A phenylalanine on a helix of the target, a bacterial polyamine ABC transporter ATP-binding protein, lies at the centre of a long hydrophobic patch edged with charged residues. A 65-residue minibinder is modelled against this patch. All structures and binding outcomes described here are computed predictions, not measurements.

Target sequence: MMTDDRVIQRDLNFRVEQGSVFVIMGESGCGKSTLLRHLVGLNTPAAGRVLLGGREAGAAAAQHSHPFGVLFQGGALWSSMTVADNVALPLQLRGGVPPALISELVAFRLALVGLHGFGHLYPAQLSGGMRKRAGLARALVLDPPLLLLDEPSAGLDPLSSRRLDELILALREHLGITIVMVTHELDSIFAIADDGIFLDVRSKTAIADGNPRLLRTASPHPAVRAFLNRQEAGAFSYSMDDSPCNASVPF

Starting binder: MKKLKFSKFFKDFFSNLKKLEKSFRKILKKLRAFLRKSAENGDDIDRELLRTFLKKIERIVRLFF

In silico complex, binder last:
Amino acid sequence: MMTDDRVIQRDLNFRVEQGSVFVIMGESGCGKSTLLRHLVGLNTPAAGRVLLGGREAGAAAAQHSHPFGVLFQGGALWSSMTVADNVALPLQLRGGVPPALISELVAFRLALVGLHGFGHLYPAQLSGGMRKRAGLARALVLDPPLLLLDEPSAGLDPLSSRRLDELILALREHLGITIVMVTHELDSIFAIADDGIFLDVRSKTAIADGNPRLLRTASPHPAVRAFLNRQEAGAFSYSMDDSPCNASVPF
Amino acid sequence: MKKLKFSKFFKDFFSNLKKLEKSFRKILKKLRAFLRKSAENGDDIDRELLRTFLKKIERIVRLFF
């Protein structure tokens, strides 16, 4: 991955197990959201390719299949449309679904995210957590095997974030959907992730992979343990390599 | 190292979902009927997509009802 003549990440090789919650972790600036955009085929990688079910991402989309649903951090519901109309959009744009079934399929998806009976409301009438669940219903409406979530809990209060995490876990556990999630929220990571990778800003590659709960204690890489334990790298980083100020400015 | 446990909110959510059993079974019935009729008429309908919807709704009905 590259932007503006800088290499963001290189030599990324990872696989997501079907039916798992896979998290992409790392500090700000590591390219987590850029990686997700490459996975959906919005960006062309500088080298290599992205495979979905053994096919390149662009080829999967071009077959008029629905390989994934997406919830981007900035992806808002259309304020001029009801919740039901927002959720219906992918069905209408895709085609091949009889119009007589669309409202019933939409109502089913809304029930699945805990919004039964709210389809007639506009997004402004929903709480932030309800708007996120409505966006999730839209991402699910074509019943994709893969769900891609970009910072899904960003901007939510702790209770709403917890409820969204519970919903994500339920989707994986009961519906068998595969989920790839970009987040820096430790509570979400430890609550729902099965597996993951950690992207490093300095080396510009993945420096850890595996279950985040195990990496928290067992990873050999100090940056990974610091991130997952919130052991502030300030004291650790300042004292080791590039901190003559700490050595020359005793308190 | 603990996964998220189901809260009271989530248990109430599934209990309320059970109240919709007749609605879900009705959707299944309509979906099955439409797939039969579409095959007979040769409509330009994406039958694979509709079968995907059918399988998922059937799974939910089995899990909760």

That phenylalanine, target F108, meets F24 from the binder's second helix and I57 and I60 from its third. Binder K30, D46 and K56 form salt bridges with target E104, R94 and D143, respectively. Below, every residue numbered above 65 is the target's, and the rest are the binder's. Each mutant is made from the running best and replaces it only if the modelled interface improves.

## K19S and R59H

With K19S and R59H, the modelled interface improves, and both edits are kept. Position 19, in helix 2, has no lasting target contact in either form. In helix 3, H59 preserves the arginine's hydrogen bond to the backbone of target H174 but no longer rests against L175. These contacts do not explain the gain.

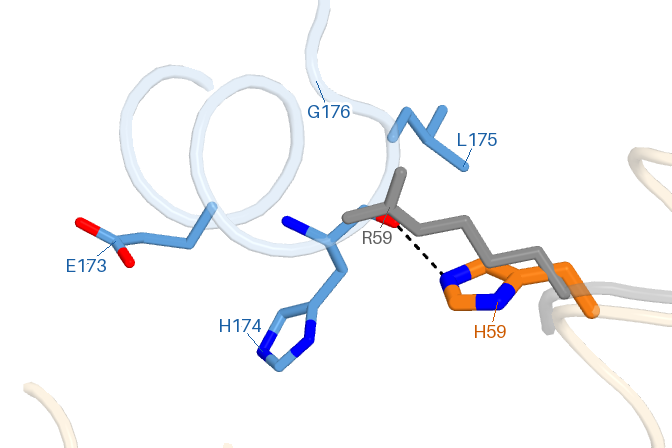
R59H beside target H174 and L175, with the old side chain in gray, the new one in orange and target residues in blue. Throughout, dashed lines are the polar contacts of just the one model drawn; a bond that most other predictions lack is treated as absent in the text.

## L17T

L17T is predicted to strengthen binding and is carried forward. This loop residue gives up its contact with target A111, which binder F14 takes over. Binder F6 reaches H174, F13 exchanges L112 for R133, and F9 leaves R163. The benefit may therefore come from a resettling of the binder's N-terminal segment.

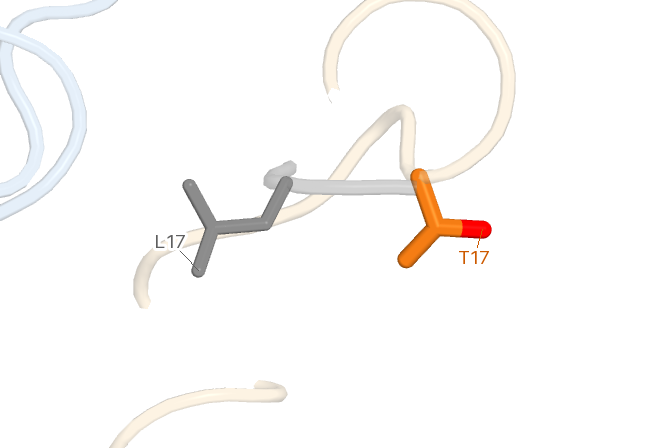
L17T, with the old binder laid onto the new pose and no target residue near enough to draw.

## F34L and D46E

Together, F34L and D46E are predicted to be severely damaging, and the binder can no longer be placed reliably. In the running best, F34 in helix 2 covers target P98, A100 and L101, while loop residue D46 pairs with R94 and makes a backbone hydrogen bond to G96. Glutamate keeps the charge, but its extra methylene may upset that geometry. The two effects cannot be separated here.

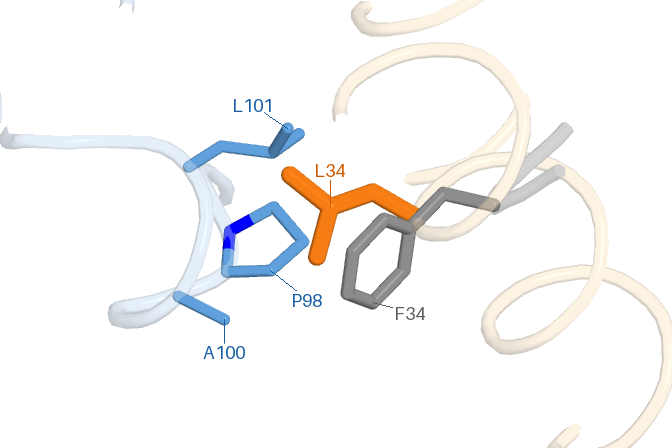
F34L laid onto the earlier design's pose, beside target P98, A100 and L101.

## I60M

I60M is predicted to weaken binding and is dropped. From helix 3, methionine touches the same target residues as isoleucine: F108, L112 and L175. The rigid, branched isoleucine may fill this hydrophobic spot at less cost than a flexible chain.

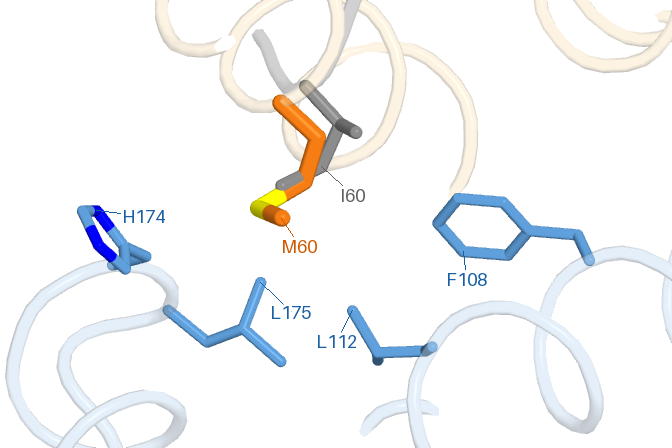
I60M among target F108, L112, H174 and L175.

## L20I and K30M

The helix 2 edits L20I and K30M are predicted to be tolerated, leaving the running best unchanged. I20 still lies against target H116. M30 forfeits the salt bridge to E104 but stays in contact with it and L101, and adds A100, so nonpolar contact may offset the lost charge pair.

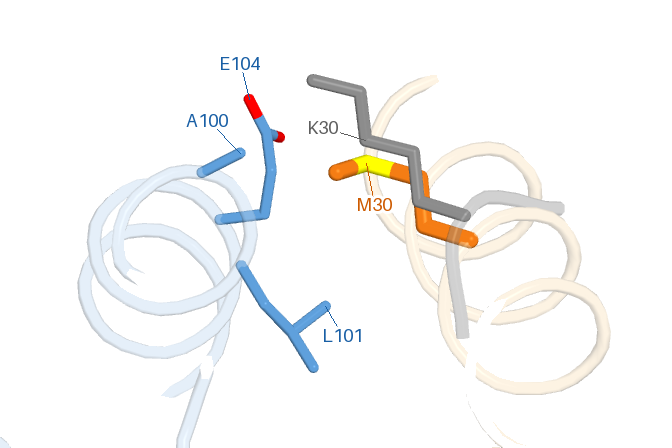
K30M next to target A100, L101 and E104.

## F53Y

F53Y leaves the modelled interface about as good as before and is not adopted. The helix 3 phenylalanine contacts target L91, L105, L142 and D143. Tyrosine instead lies against L105, F108 and R109, hydrogen bonding to R109 and the V141 backbone. The new bonds perhaps only repay the cost of burying a hydroxyl and leaving the old contacts.

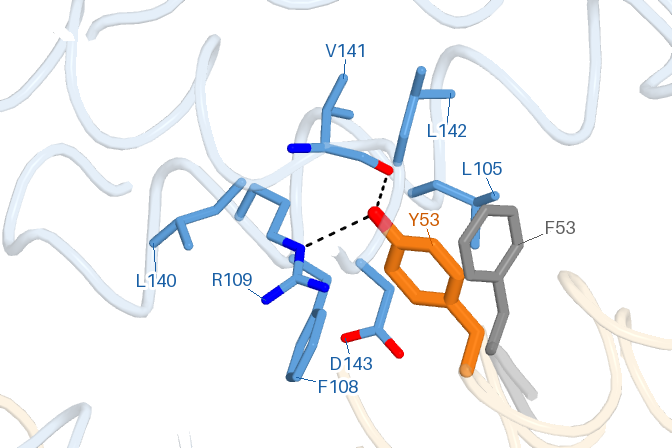
F53Y with target L105, F108, R109 and V141.

## F24T and I27N

With F24T and I27N, the modelled interface deteriorates sharply, and no dependable binding mode remains. In the running best, F24 covers target F108 and A111, and I27 meets E104 and L105. Small polar replacements probably strip helix 2 of its hydrophobic face, though neither edit is tested alone.

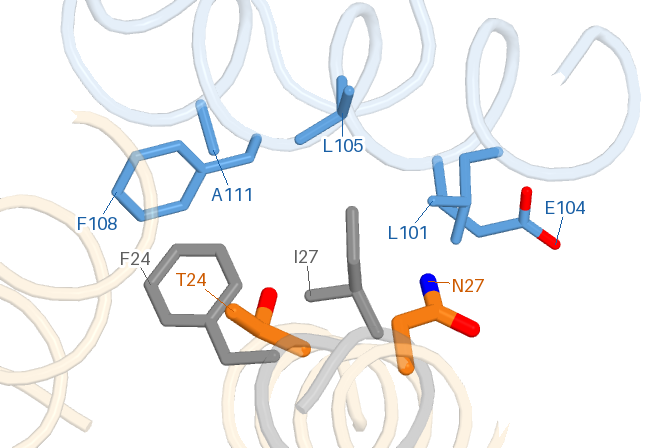
F24T and I27N laid onto the earlier design's pose, near target E104, L105, F108 and A111.

## I27L and F34R

The pair I27L and F34R is predicted to be advantageous and enters the running best. L27 keeps the isoleucine's contacts with target E104 and L105, while R34 retains P98 and L101 but not A100. Leucine favors helices more than isoleucine does, and arginine suits a partly exposed edge, so either could contribute.

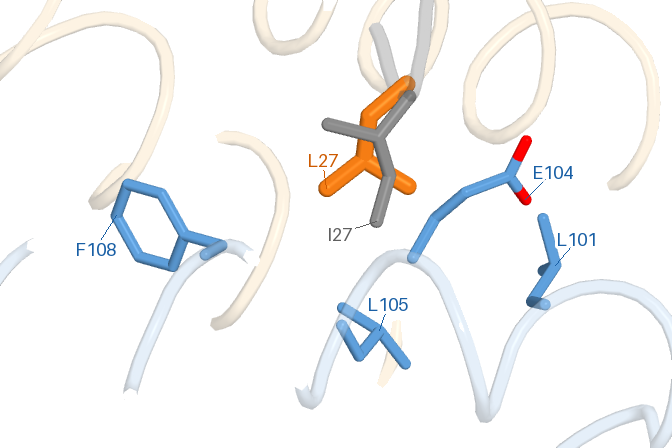
I27L facing target L101, E104, L105 and F108.

## I60M with L27 and R34 in place

On this background, I60M is predicted to be damaging and is again discarded. Its target neighbours remain F108, L112 and L175, but binder F10 loses H174 and K56 no longer leans on L175. The repeat suggests that shape matters at position 60, beyond hydrophobicity.

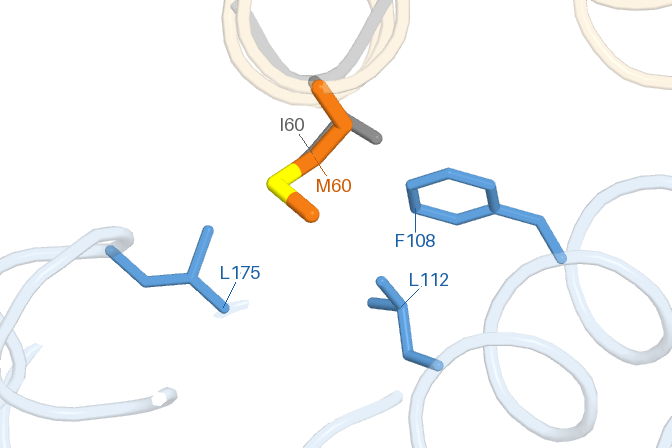
I60M against target F108, L112 and L175.

## L31I and D46E

Combining L31I with D46E is predicted to weaken binding greatly. In helix 2, I31 sits against target L101, which leucine only grazes. E46 touches G96 and P98 but loses both the R94 salt bridge and the backbone bond to G96. Both mutants containing D46E fare very poorly, which implicates the longer acid without isolating it.

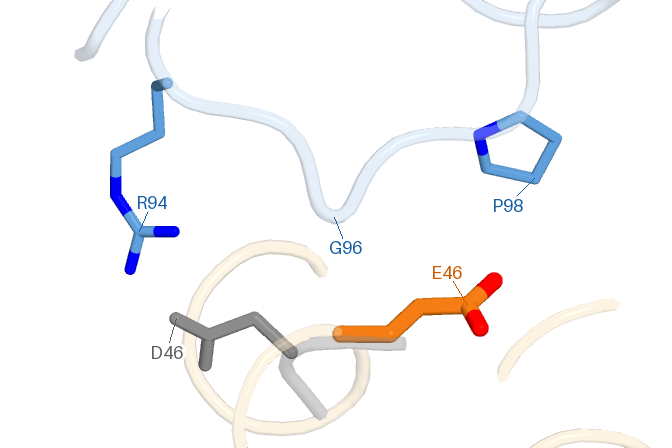
D46E near target R94, G96 and P98.

## L20F and F53Y

When L20F accompanies F53Y, the modelled interface deteriorates. F20 adds target A111 to its H116 contact, and Y53 again bonds to R109 and V141, while binder F13, K30 and L50 lose V113, L101 and P98, respectively. Since F53Y alone is neutral on an earlier background, the bulkier residue at 20 is the likelier cause.

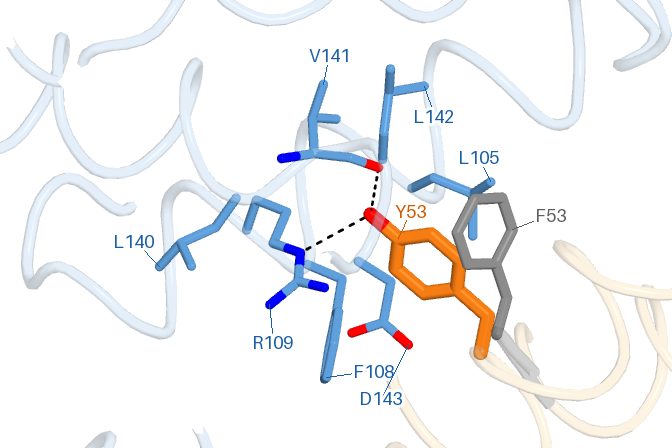
F53Y surrounded by target L105, F108, R109 and V141.

## R34V

R34V is predicted to be tolerated but is not retained. Valine holds target L101 and lets go of P98, while binder L50 shifts from P98 to V97 and L101. Position 34 appears not to need a positive charge.

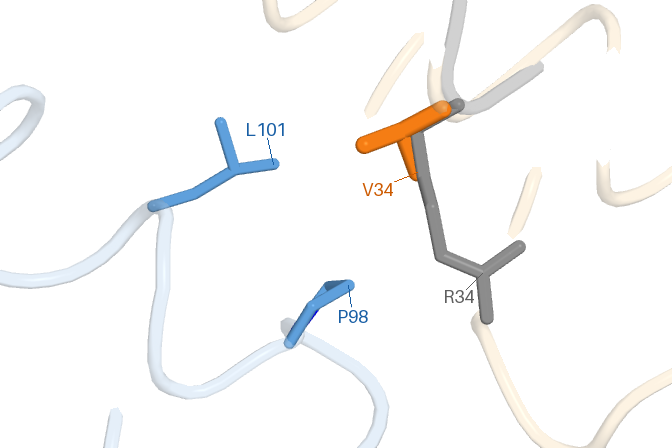
R34V beside target P98 and L101.

## L4F, K30N and L49F

The mutant carrying L4F, K30N and L49F is predicted to weaken binding severely. Loop position 4 has no persistent contact before or after. N30 trades the salt bridge with target E104 for a hydrogen bond and loses L101. In helix 3, F49 reaches beyond R94 to L91, V97 and L142, while binder T52 and K56 lose their packing against D143 and L175. The ring may displace that helix, but the blame cannot be apportioned.

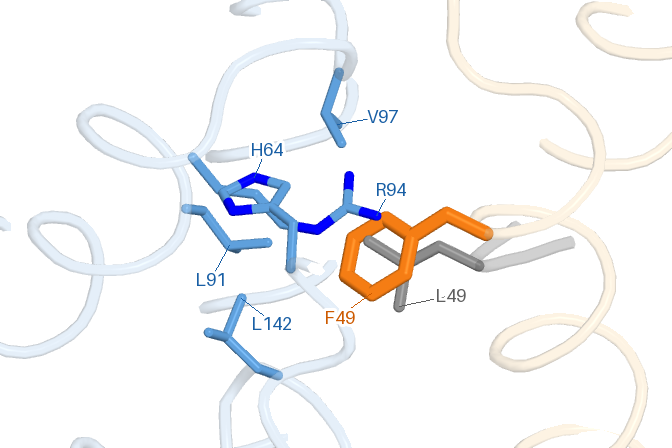
L49F among target L91, R94, V97 and L142.

## K26P and D44E

K26P with D44E is predicted to be highly damaging, and the binder's placement becomes uncertain. The original residues only brush target E104 and G96, respectively. Proline lacks the amide hydrogen a helix needs, so disruption of helix 2 is plausible, although the loop edit may contribute.

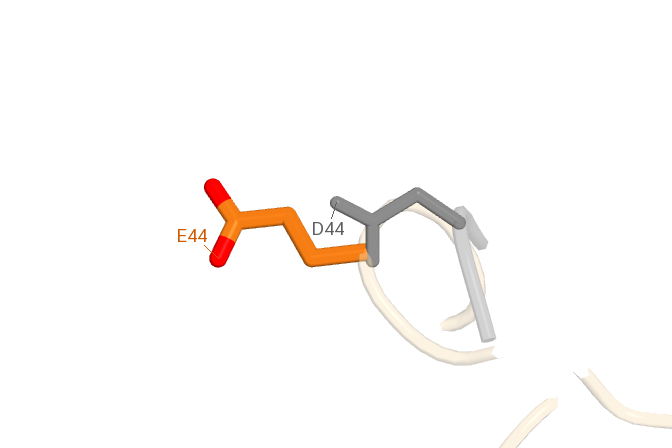
D44E, with no target residue close enough to show.

## L27F and T52K

Under L27F and T52K, the modelled interface deteriorates markedly. F27 adds target L101 to E104 and L105, whereas K52 in helix 3 hardly reaches D143, the threonine's partner, despite their opposite charges. The ring may crowd helix 2 against the target, but either edit could be responsible.

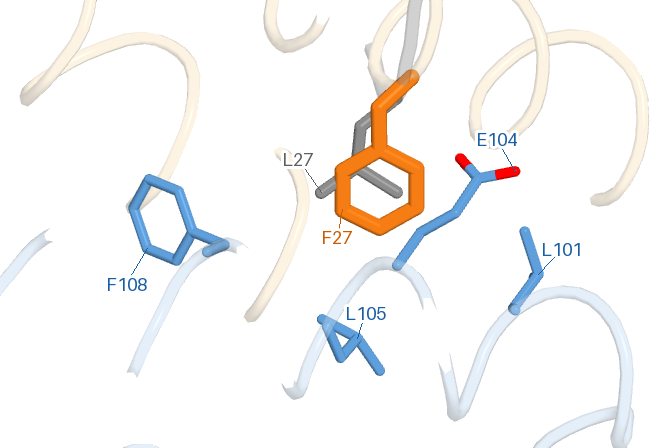
L27F against target L101, E104, L105 and F108.

## E48R, F53Y and K56Q

E48R, F53Y and K56Q, all in helix 3, are together predicted to strengthen binding, and all are kept. Y53 bonds to target R109 and the V141 backbone. Q56 gives up the D143 salt bridge and the bond to the L175 backbone, but hydrogen bonds to R109 and D143 and gains contact with F108. Neutral glutamine may suit the neighbourhood of R109 better than lysine and complement the tyrosine. Position 48 makes no stable contact, though its charge reversal could act at a distance.

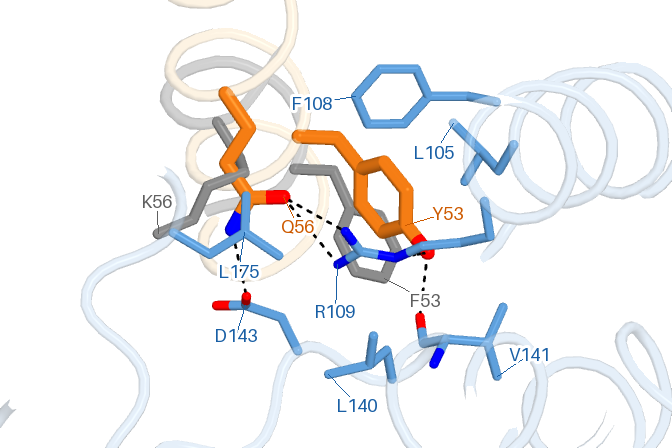
F53Y and K56Q with target F108, R109, V141, D143 and L175.

## L49F

On its own, L49F is predicted to be damaging and is rejected. Leucine now touches only target L142, and phenylalanine adds L91, R94 and V97. Yet binder T52 again loses D143, and F13 loses H116, suggesting that the ring gains its contacts at the expense of the overall fit.

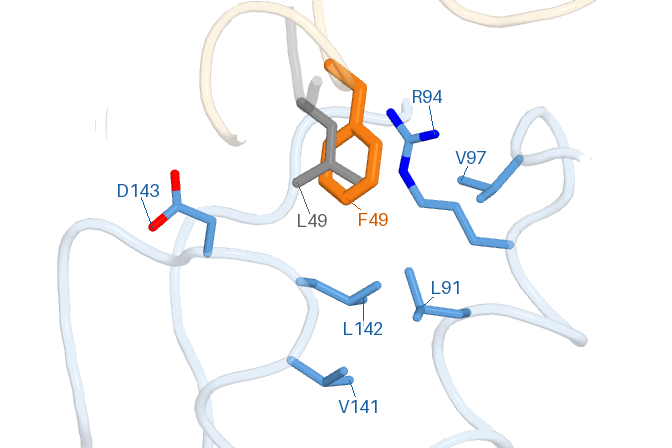
L49F near target L91, R94, V97, L142 and D143.

## L50Q

L50Q is predicted to weaken binding greatly and is not kept. Leucine, in helix 3, rests on target V97, whereas glutamine finds no lasting partner. Binder I45 also loses P98, and D46 its backbone bond to G96. This hydrophobic contact seems to hold the adjoining loop in place.

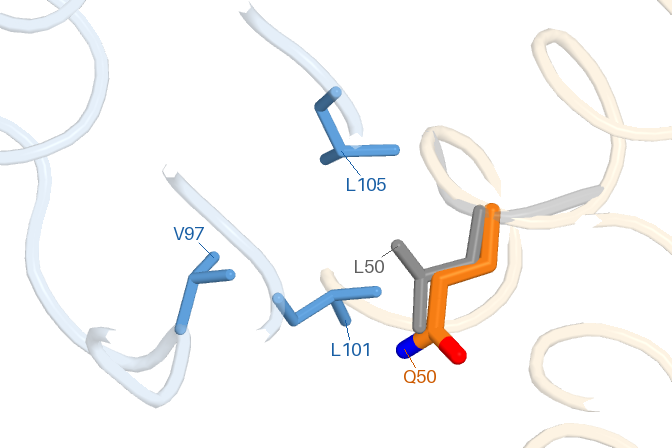
L50Q beside target V97, L101 and L105.

## The resulting design

The best design overall carries L17T, K19S, I27L, F34R, E48R, F53Y, K56Q and R59H. Its interface is modelled with confidence and is predicted to be far better than the starting one.

Final binder: MKKLKFSKFFKDFFSNTKSLEKSFRKLLKKLRARLRKSAENGDDIDRRLLRTYLKQIEHIVRLFF

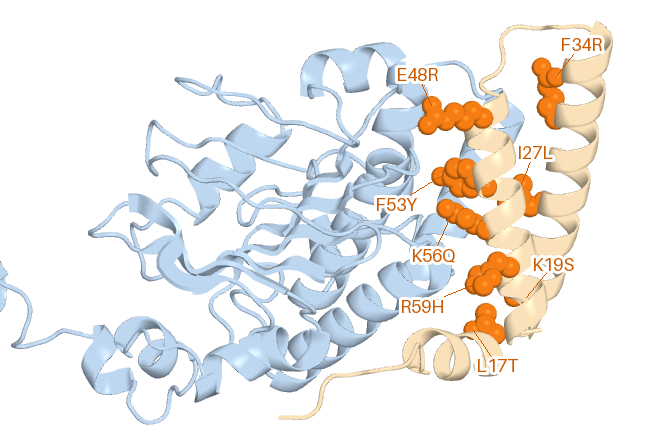
The final complex, with the target in pale blue, the binder in pale orange and side chains that differ from the start as orange spheres.

The predictions favor a hydrophobic face over target L105, F108, A111 and L112, supplied by an aromatic F24 and aliphatic L27, I57 and I60. Beside it, they favor tyrosine at 53 together with glutamine at 56, hydrogen bonding to target R109, V141 and D143. At one end, a short aspartate at 46 and a leucine at 50 hold the target's R94 to V97 stretch. At the other, binder F10 and H59 meet target H174. Edge positions 30 and 34 accept some changes of chemistry.

The predictions disfavor methionine at 60, phenylalanine at 49 and glutamine at 50. Combined edits also argue, less conclusively, against glutamate at 46, small polar residues at 24 and 27, aromatic rings at 20 or 27, and proline within helix 2. On this modelled surface, a side chain that touches more of the target is not necessarily a better fit.